A binder to this site on a LemA family protein from Paraburkholderia had to cover nonpolar helical surface while accommodating the glutamates and arginines around it, whose charges are costly to bury without a partner. All structures and binding outcomes described here were predicted by computation, and none was measured.

Target sequence: MAATLNAAFNAAARPFTKTVCFIAAAFALLAAGGCQTYVVPPNDAELKASLTDVLDLYSQRLRLVSRMTVIAKDKLKRGTSTLAAIASARTRVVAAAATPALANDPIAFARFDVAQRQLTEAVSALMVEAESEPRLNSDATFRALQGNLAIWSTRIGSARTRYDQAAQIYNATLHTFPHNIAARLCAEQEKPVFSVMDRRPSGSLPHIDFRELRGTLRV

Starting minibinder, 63 residues: MRLSRRELTKLRAARRWALREIRRQRRDPGSLSASDLRTIVRSAISLFGIDLSVDEAMARMFA

Computed backbone of the complex, before any changes:
């Protein structure tokens, strides 16, 4: 009795339920096939290459800073709060992830950027202190390292801009039909950019209109 | 525009460094191009953490 009643109920519901399930299954197969064949926007290789260049340049900067601090420690006669701040900032930089996977992790990206900016600020404090110490600012090796650090900072700035341009293209594509639909289905996220983090006000100057065009990057 | 005391300290240090770099590269001020000066100032603002454009920094350092 119960089996016959269930069969009748299932028979009456089956044509509609089968049609809905078939449509849902077809849609799921198209969506799964779309994600497996979804090609990230054409600049994915450029995103990875440009971020790798940024990471490599920051790694080389860390080596320059290490050599500068050895000389500064010798010439400043004692551990200063400046040298202690650099040591702390280097520890945070070393602890931060430094792989192209940062492009997929906005939190890790922000940590990396903050750690590098803290190192930049600590090194800048050393540059200021060095101008009050003739033993240090007259040292030929220290001056050569300062020049090299300035060159590296320019290269880092250019590399950051190259990455940001690639990420902005990717992010714009993500919001354009049909990629915006595929992105939602495949859970694709926008790539973080360095310039968003650099846009904080810096005194009374317009931070938006001139910073990159005038070369005032805090790398 | 008014700069904080901390920013003025950085700017003065950056100016001293830039003048030293100018002397290192050229003995004669007449041989230093505007492009060379902009490059030196760009280096200075980077090293000393100055939050000004190259043009604004040049104006405050040398005007």
């Amino acid at each position: 009795m119960a089996a016959t009643l269930n069969a009748a109920f299932n028979a009456a519901a089956r044509p509609f339920t089968k049609t809905v399930c078939f449509i849902a299954a077809a849609f799921a197969l198209l969506a799964a096939g779309g994600c497996q064949t979804y090609v990230v926007p054409p600049n994915d290789a450029e995103l990875k290459a440009s971020l790798t260049d940024v990471l490599d340049l920051y790694s080389q900067r860390l080596r320059l800073v290490s050599r500068m601090t050895v000389i500064a420690k010798d010439k400043l006669k004692r551990g200063t709060s400046t040298l202690a701040a650099i040591a702390s900032a280097r520890t945070r930089v070393v602890a931060a992830a430094a792989t192209p996977a940062l492009a997929n992790d906005p939190i890790a990206f922000a940590r990396f950027d903050v750690a590098q900016r803290q190192l930049t600020e600590a090194v800048s404090a050393l540059m200021v202190e060095a101008e009050s110490e003739p033993r240090l600012n007259s040292d030929a090796t220290f001056r050569a390292l300062q020049g090299n650090l300035a060159i590296w900072s320019t290269r880092i700035g250019s590399a950051r801009t190259r990455y940001d341009q690639a990420a902005q293209i990717y992010n714009a594509t993500l919001h354009t039909f049909p990629h915006n639909i595929a992105a939602r289905l495949c859970a694709e996220q926008e790539k973080p950019v360095f310039s968003v983090m650099d846009r904080r006000p810096s005194g009374s100057l317009p931070h938006i209109d001139f910073r990159e065009l005038r070369g005032t990057l805090r790398v | 525009m008014r700069l904080s005391r901390r920013e003025l300290t950085k700017l003065r240090a950056a100016r001293r460094w830039a003048l030293r770099e100018i002397r290192r590269q050229r003995r004669d001020p007449g041989s230093l191009s505007a492009s060379d000066l902009r490059t030196i100032v760009r280096s200075a603002i980077s090293l000393f953490g100055i939050d000004l454009s190259v043009d604004e920094a040049m104006a405050r350092m040398f005007a």

Initially, binder Leu47 and Phe48 in helix 2 covered target Met127, Val128, Leu149 and Ala150. From helix 1, Lys10 and Arg20 formed salt bridges with target Glu121 and Glu131, respectively. Each step was made on, and compared with, the best design so far, called the template.

The first step, L52V/D55N, changed a loop leucine and a helix 3 aspartate, neither in steady contact with the target. Computed binding fell sharply. The binder shifted and Asn55 lay against target Pro206, but the contacts did not explain the loss.

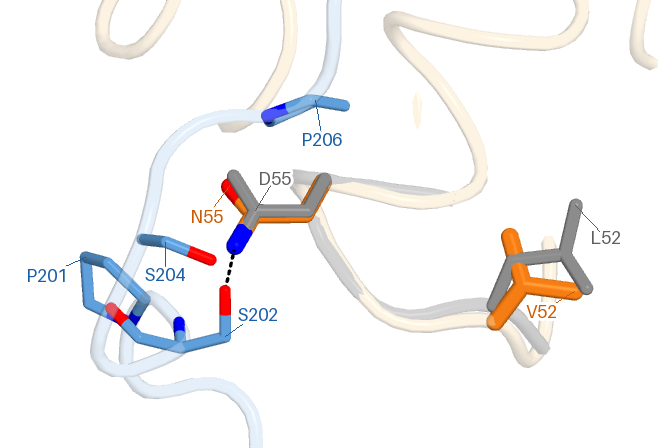
L52V/D55N near target Pro201, Ser204 and Pro206, with the old binder laid onto the new pose (old side chains gray, new ones orange, target residues blue). In every panel, a dashed line is a polar contact in that particular model; some don't hold up in repeat predictions, and the text doesn't count them.

R24E/A34P altered one position in helix 1 and one in helix 2, both without a regular target partner. The modelled interaction got stronger, and this design became the template. Binder Glu24 and its neighbor Glu21 formed salt bridges with target Arg143, while Pro34 rested on target Phe210. Charge pairing and ring packing were both plausible contributors, but neither change was tested alone.

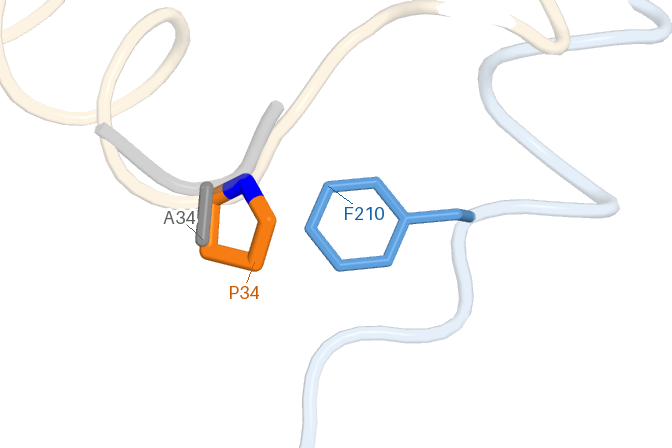
A34P beside target Phe210, with the old binder laid onto the new pose.

R26I replaced a loop arginine that made no lasting target contact. Computed binding dropped steeply, and no bound arrangement could be predicted reliably. A nonpolar, β-branched residue may have disturbed the turn after helix 1.

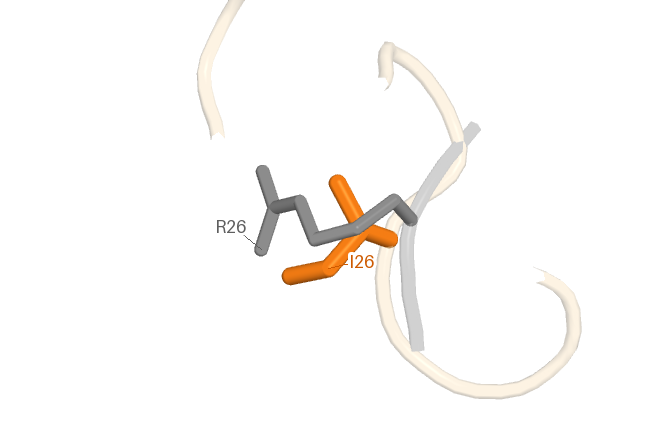
R26I laid onto the earlier pose, with no target residue close enough to draw.

T39D put an acid in place of a helix 2 threonine that had no stable target partner. The modelled interaction was essentially unchanged, and the template was retained. Asp39 also found no partner, which probably explained the tolerance.

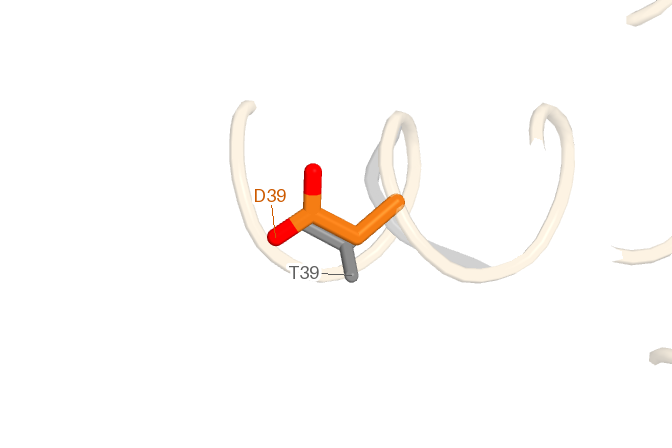
T39D, with no target residue near enough to show.

S43K lengthened a helix 2 residue that grazed target Ala150. Computed binding stayed level, so the change was not kept. Lys43 packed against Ala150 in a shifted pose, apparently adding little.

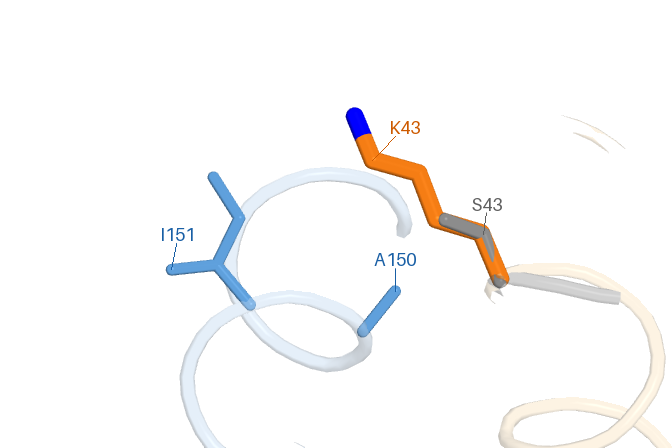
S43K with target Ala150 and Ile151.

F62L shrank a helix 3 side chain that lay against target Leu213. The modelled interaction held at about the same strength, and the template stood. The binder moved and Leu62 lost the contact, suggesting that this aromatic packing was dispensable.

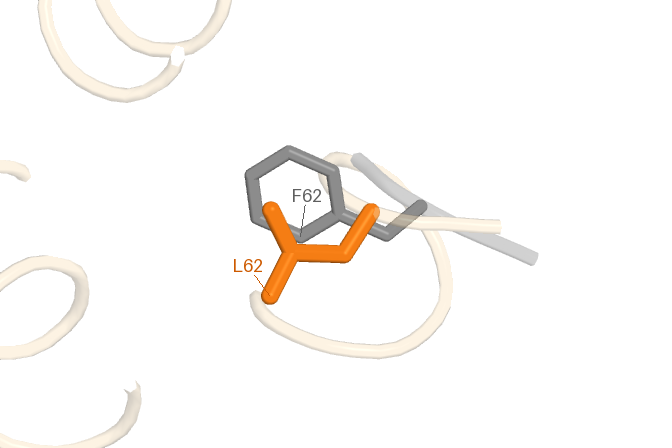
F62L, with the old binder laid onto the new pose and no target residue in range.

G30E added a charge at a loop glycine that skimmed target Arg214. There was no appreciable movement in computed binding, and glycine was retained. Glu30 paired with target Arg218, and binder Pro29 made a backbone hydrogen bond to Arg214. The cost of desolvation, or of losing glycine's flexibility, may have offset these gains.

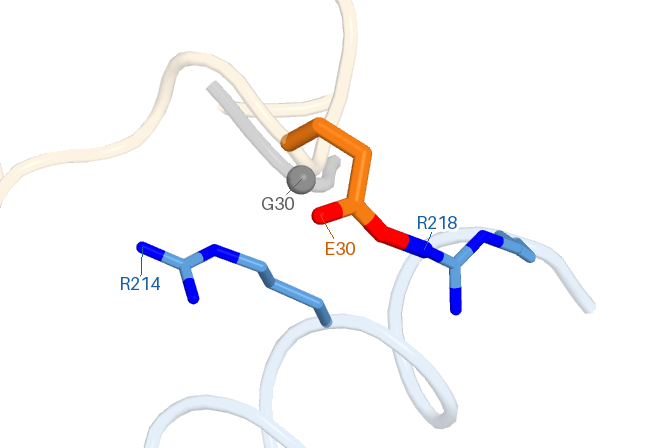
G30E with target Arg214 and Arg218.

G49N changed the loop glycine after helix 2, which lay at the edge of target Ser124. Computed binding went up, and the variant became the template. Asn49 packed against target Thr120 and hydrogen-bonded to Glu121. Asparagine tolerates many backbone conformations favored by glycine, so it probably added these contacts without straining the turn.

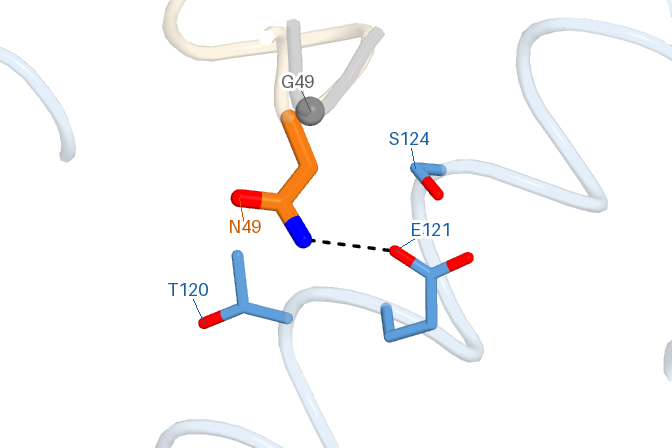
G49N with target Thr120, Glu121 and Ser124.

M58I/A63G changed a helix 3 methionine touching target Ile208 and the terminal alanine touching target Pro206. The modelled interaction remained comparable, and neither change was adopted. Both contacts disappeared as the binder shifted, as did helix 1 contacts with target Thr216 and Leu217. A hydrogen bond from binder Ser46 to target Ser153 may have partly compensated.

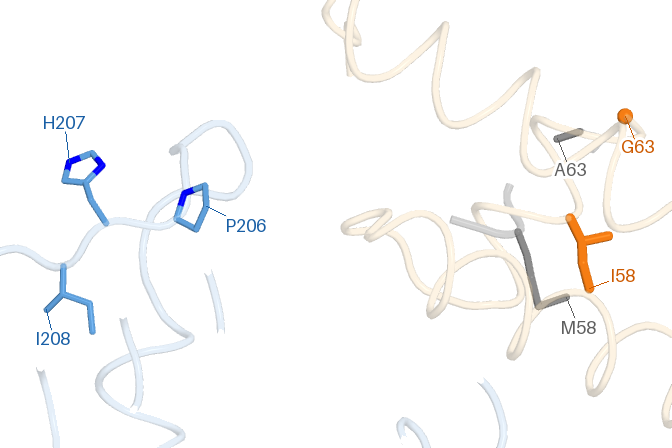
M58I/A63G with target Pro206, His207 and Ile208.

M1H/R26I combined an N-terminal change with the isoleucine tried earlier; neither original residue engaged the target consistently. The modelled interaction became much weaker. The binder took a different pose, with neither new residue in steady contact. Given its effect alone, R26I was the likelier cause.

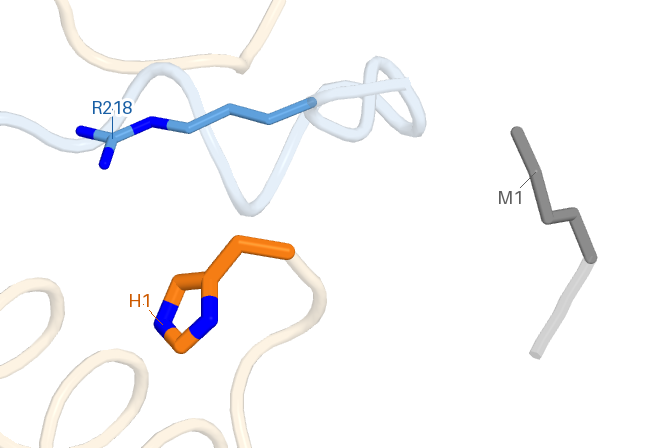
M1H near target Arg218, with the old binder laid onto the new pose.

T9R/R26I paired the same loop change with replacement of a helix 1 threonine that brushed target Val128. Computed binding again went far down, and the binder could not be placed with confidence. Arg9 evidently did not rescue Ile26, although its own effect remained unknown.

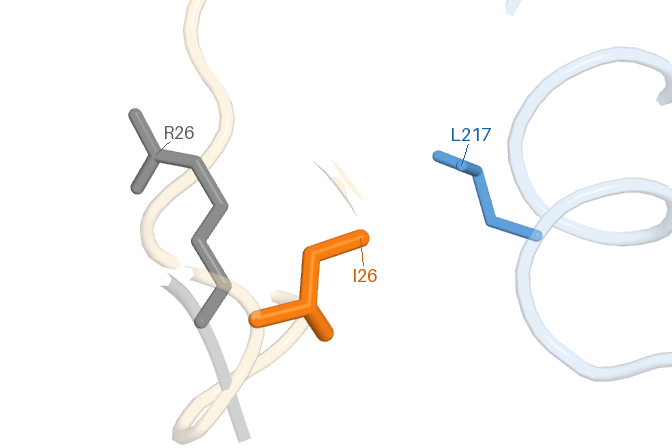
R26I laid onto the earlier pose, near target Leu217.

S33T/A59Q changed a loop serine lightly touching target Phe210 and Arg214, and a helix 3 alanine resting on target Leu205. Computed binding was about the same, leaving the template in place. Thr33 still grazed Phe210, while Gln59 met target Pro206 and hydrogen-bonded to the His207 backbone. Binder Asp28 gained a salt bridge to target Arg218, but binder Glu56 and Ala63 lost their packing, suggesting an even trade.

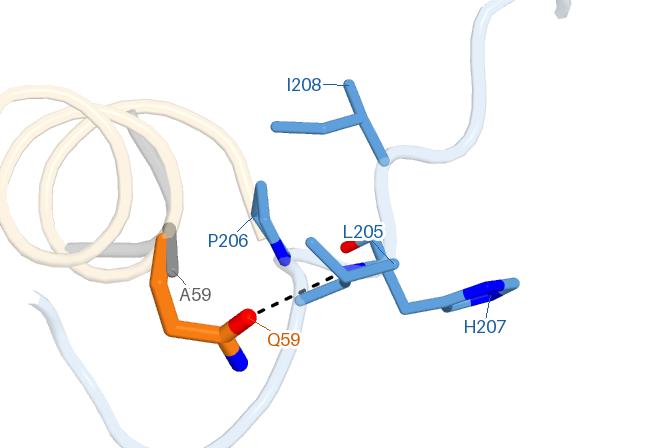
A59Q with target Leu205, Pro206, His207 and Ile208.

R23P/F48L replaced a helix 1 arginine, which hydrogen-bonded to the target backbone at Thr216 and Leu217, and the phenylalanine lying across target Met127, Val128 and Glu131. The modelled interaction weakened greatly. In a shifted pose, Pro23 had no steady partner, Leu48 retained only Met127 and Val128, and binder Glu24 parted from target Arg143. Proline may have distorted the helix, and leucine offered less surface, but their effects could not be separated.

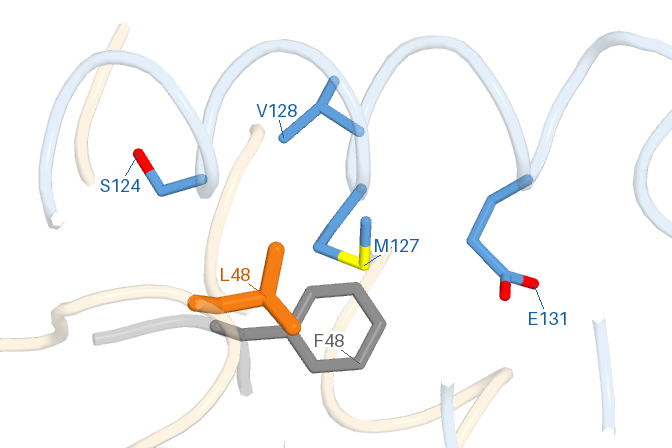
F48L with target Ser124, Met127, Val128 and Glu131.

R23K/R42Y changed that same backbone-binding arginine and a helix 2 arginine marginally touching target Thr154. Computed binding held steady, and the template was kept. Lys23 packed against target Leu217 without the hydrogen bonds, and Tyr42 lay on Thr154. Either those bonds mattered little or the tyrosine made up for them.

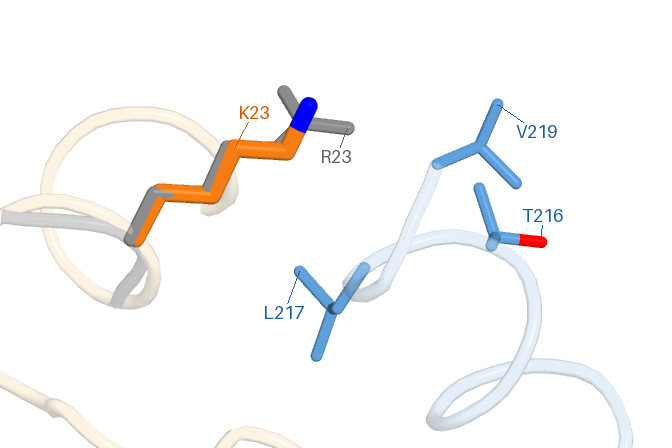
R23K with target Thr216, Leu217 and Val219.

D51F/L52I altered the loop before helix 3, where Asp51 just reached target Met197 and Leu52 had no steady partner. Computed binding went down. Phe51 only brushed target Asp198 and Arg200, Ile52 stayed unengaged, and the shifted binder lost contacts with target Thr216 and Leu217. Both steps that placed a β-branched residue at binder position 52 lost ground, hinting at a structural role for leucine, though neither isolated it.

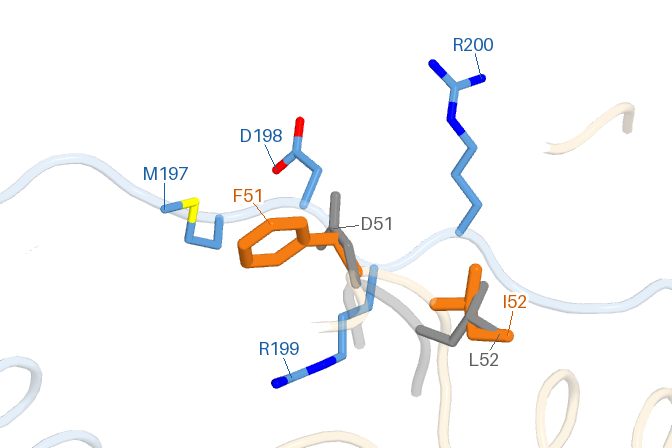
D51F/L52I with target Met197, Asp198, Arg199 and Arg200.

S33Q/F48S changed the serine bordering target Phe210 and Arg214 and the phenylalanine covering target Met127, Val128 and Glu131. The result was a far weaker modelled interaction. Gln33 made no lasting contact, Ser48 scarcely reached target Ser124 and Val128, and the binder shifted, losing contacts at target Thr216 and Leu217. Reduced nonpolar burial at position 48 was a plausible cause, although Gln33 may have contributed.

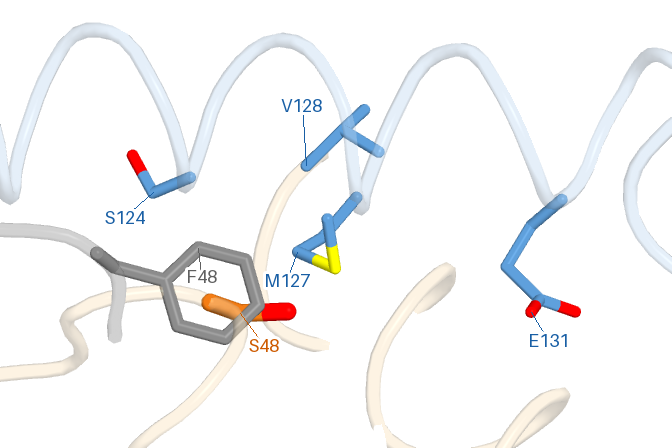
F48S with target Ser124, Met127, Val128 and Glu131.

W17T/G30N replaced a helix 1 tryptophan grazing target Glu131 and Gln146, and the loop glycine near target Arg214 and Arg218. Computed binding fell by a large margin. Thr17 hydrogen-bonded to Glu131 and Asn30 skimmed Arg214, but binder Arg20, Ile22 and Arg23 lost contacts with target Asn137, Leu217 and Thr216, respectively. Threonine's modest helix propensity or an altered loop could have been responsible.

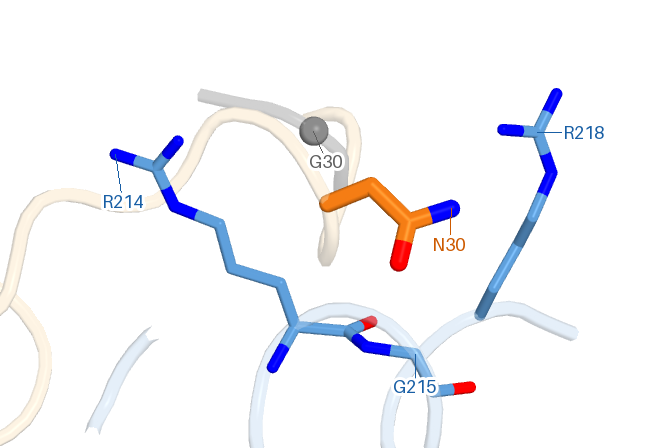
G30N with target Arg214, Gly215 and Arg218.

The best design overall carried R24E/A34P/G49N. Its interface was predicted with confidence, and its computed binding was far stronger than that of the start.

Final sequence: MRLSRRELTKLRAARRWALREIREQRRDPGSLSPSDLRTIVRSAISLFNIDLSVDEAMARMFA

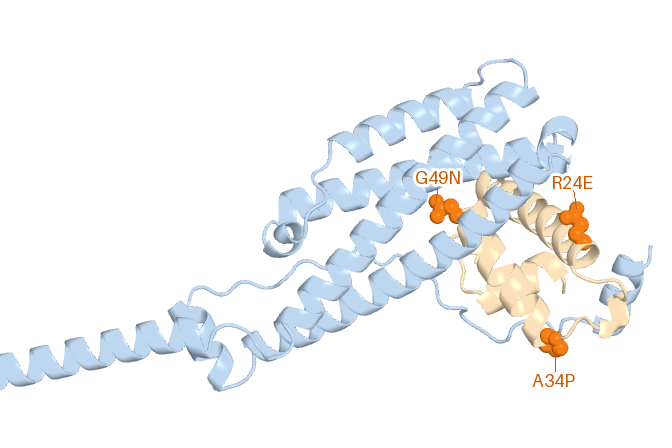
The final complex, with the target pale blue, the binder pale orange and the side chains of R24E/A34P/G49N as orange spheres.

The predictions favored large nonpolar residues at binder positions 47 and 48, over the patch around target Met127, with matched polar groups at the rim. There, binder Arg6, Lys10 and Asn49 met target Glu121, binder Arg20 met target Glu131, and binder Glu21 and Glu24 met target Arg143. A second nonpolar area, target Phe210, Leu213 and Leu217, was covered by binder Leu19, Ile22, Pro29, Leu32, Pro34 and Leu37, alongside a long basic side chain at position 23.

The clearest change to avoid was isoleucine at binder position 26, even though the arginine there had no steady target contact. On the weaker evidence of paired changes, the predictions also disfavored shrinking Phe48, placing proline at position 23, introducing β-branching at 52, and replacing Trp17 and Gly30 together. Extra peripheral contacts from binder positions 30, 42, 43 and 59 came with no net gain in computed binding.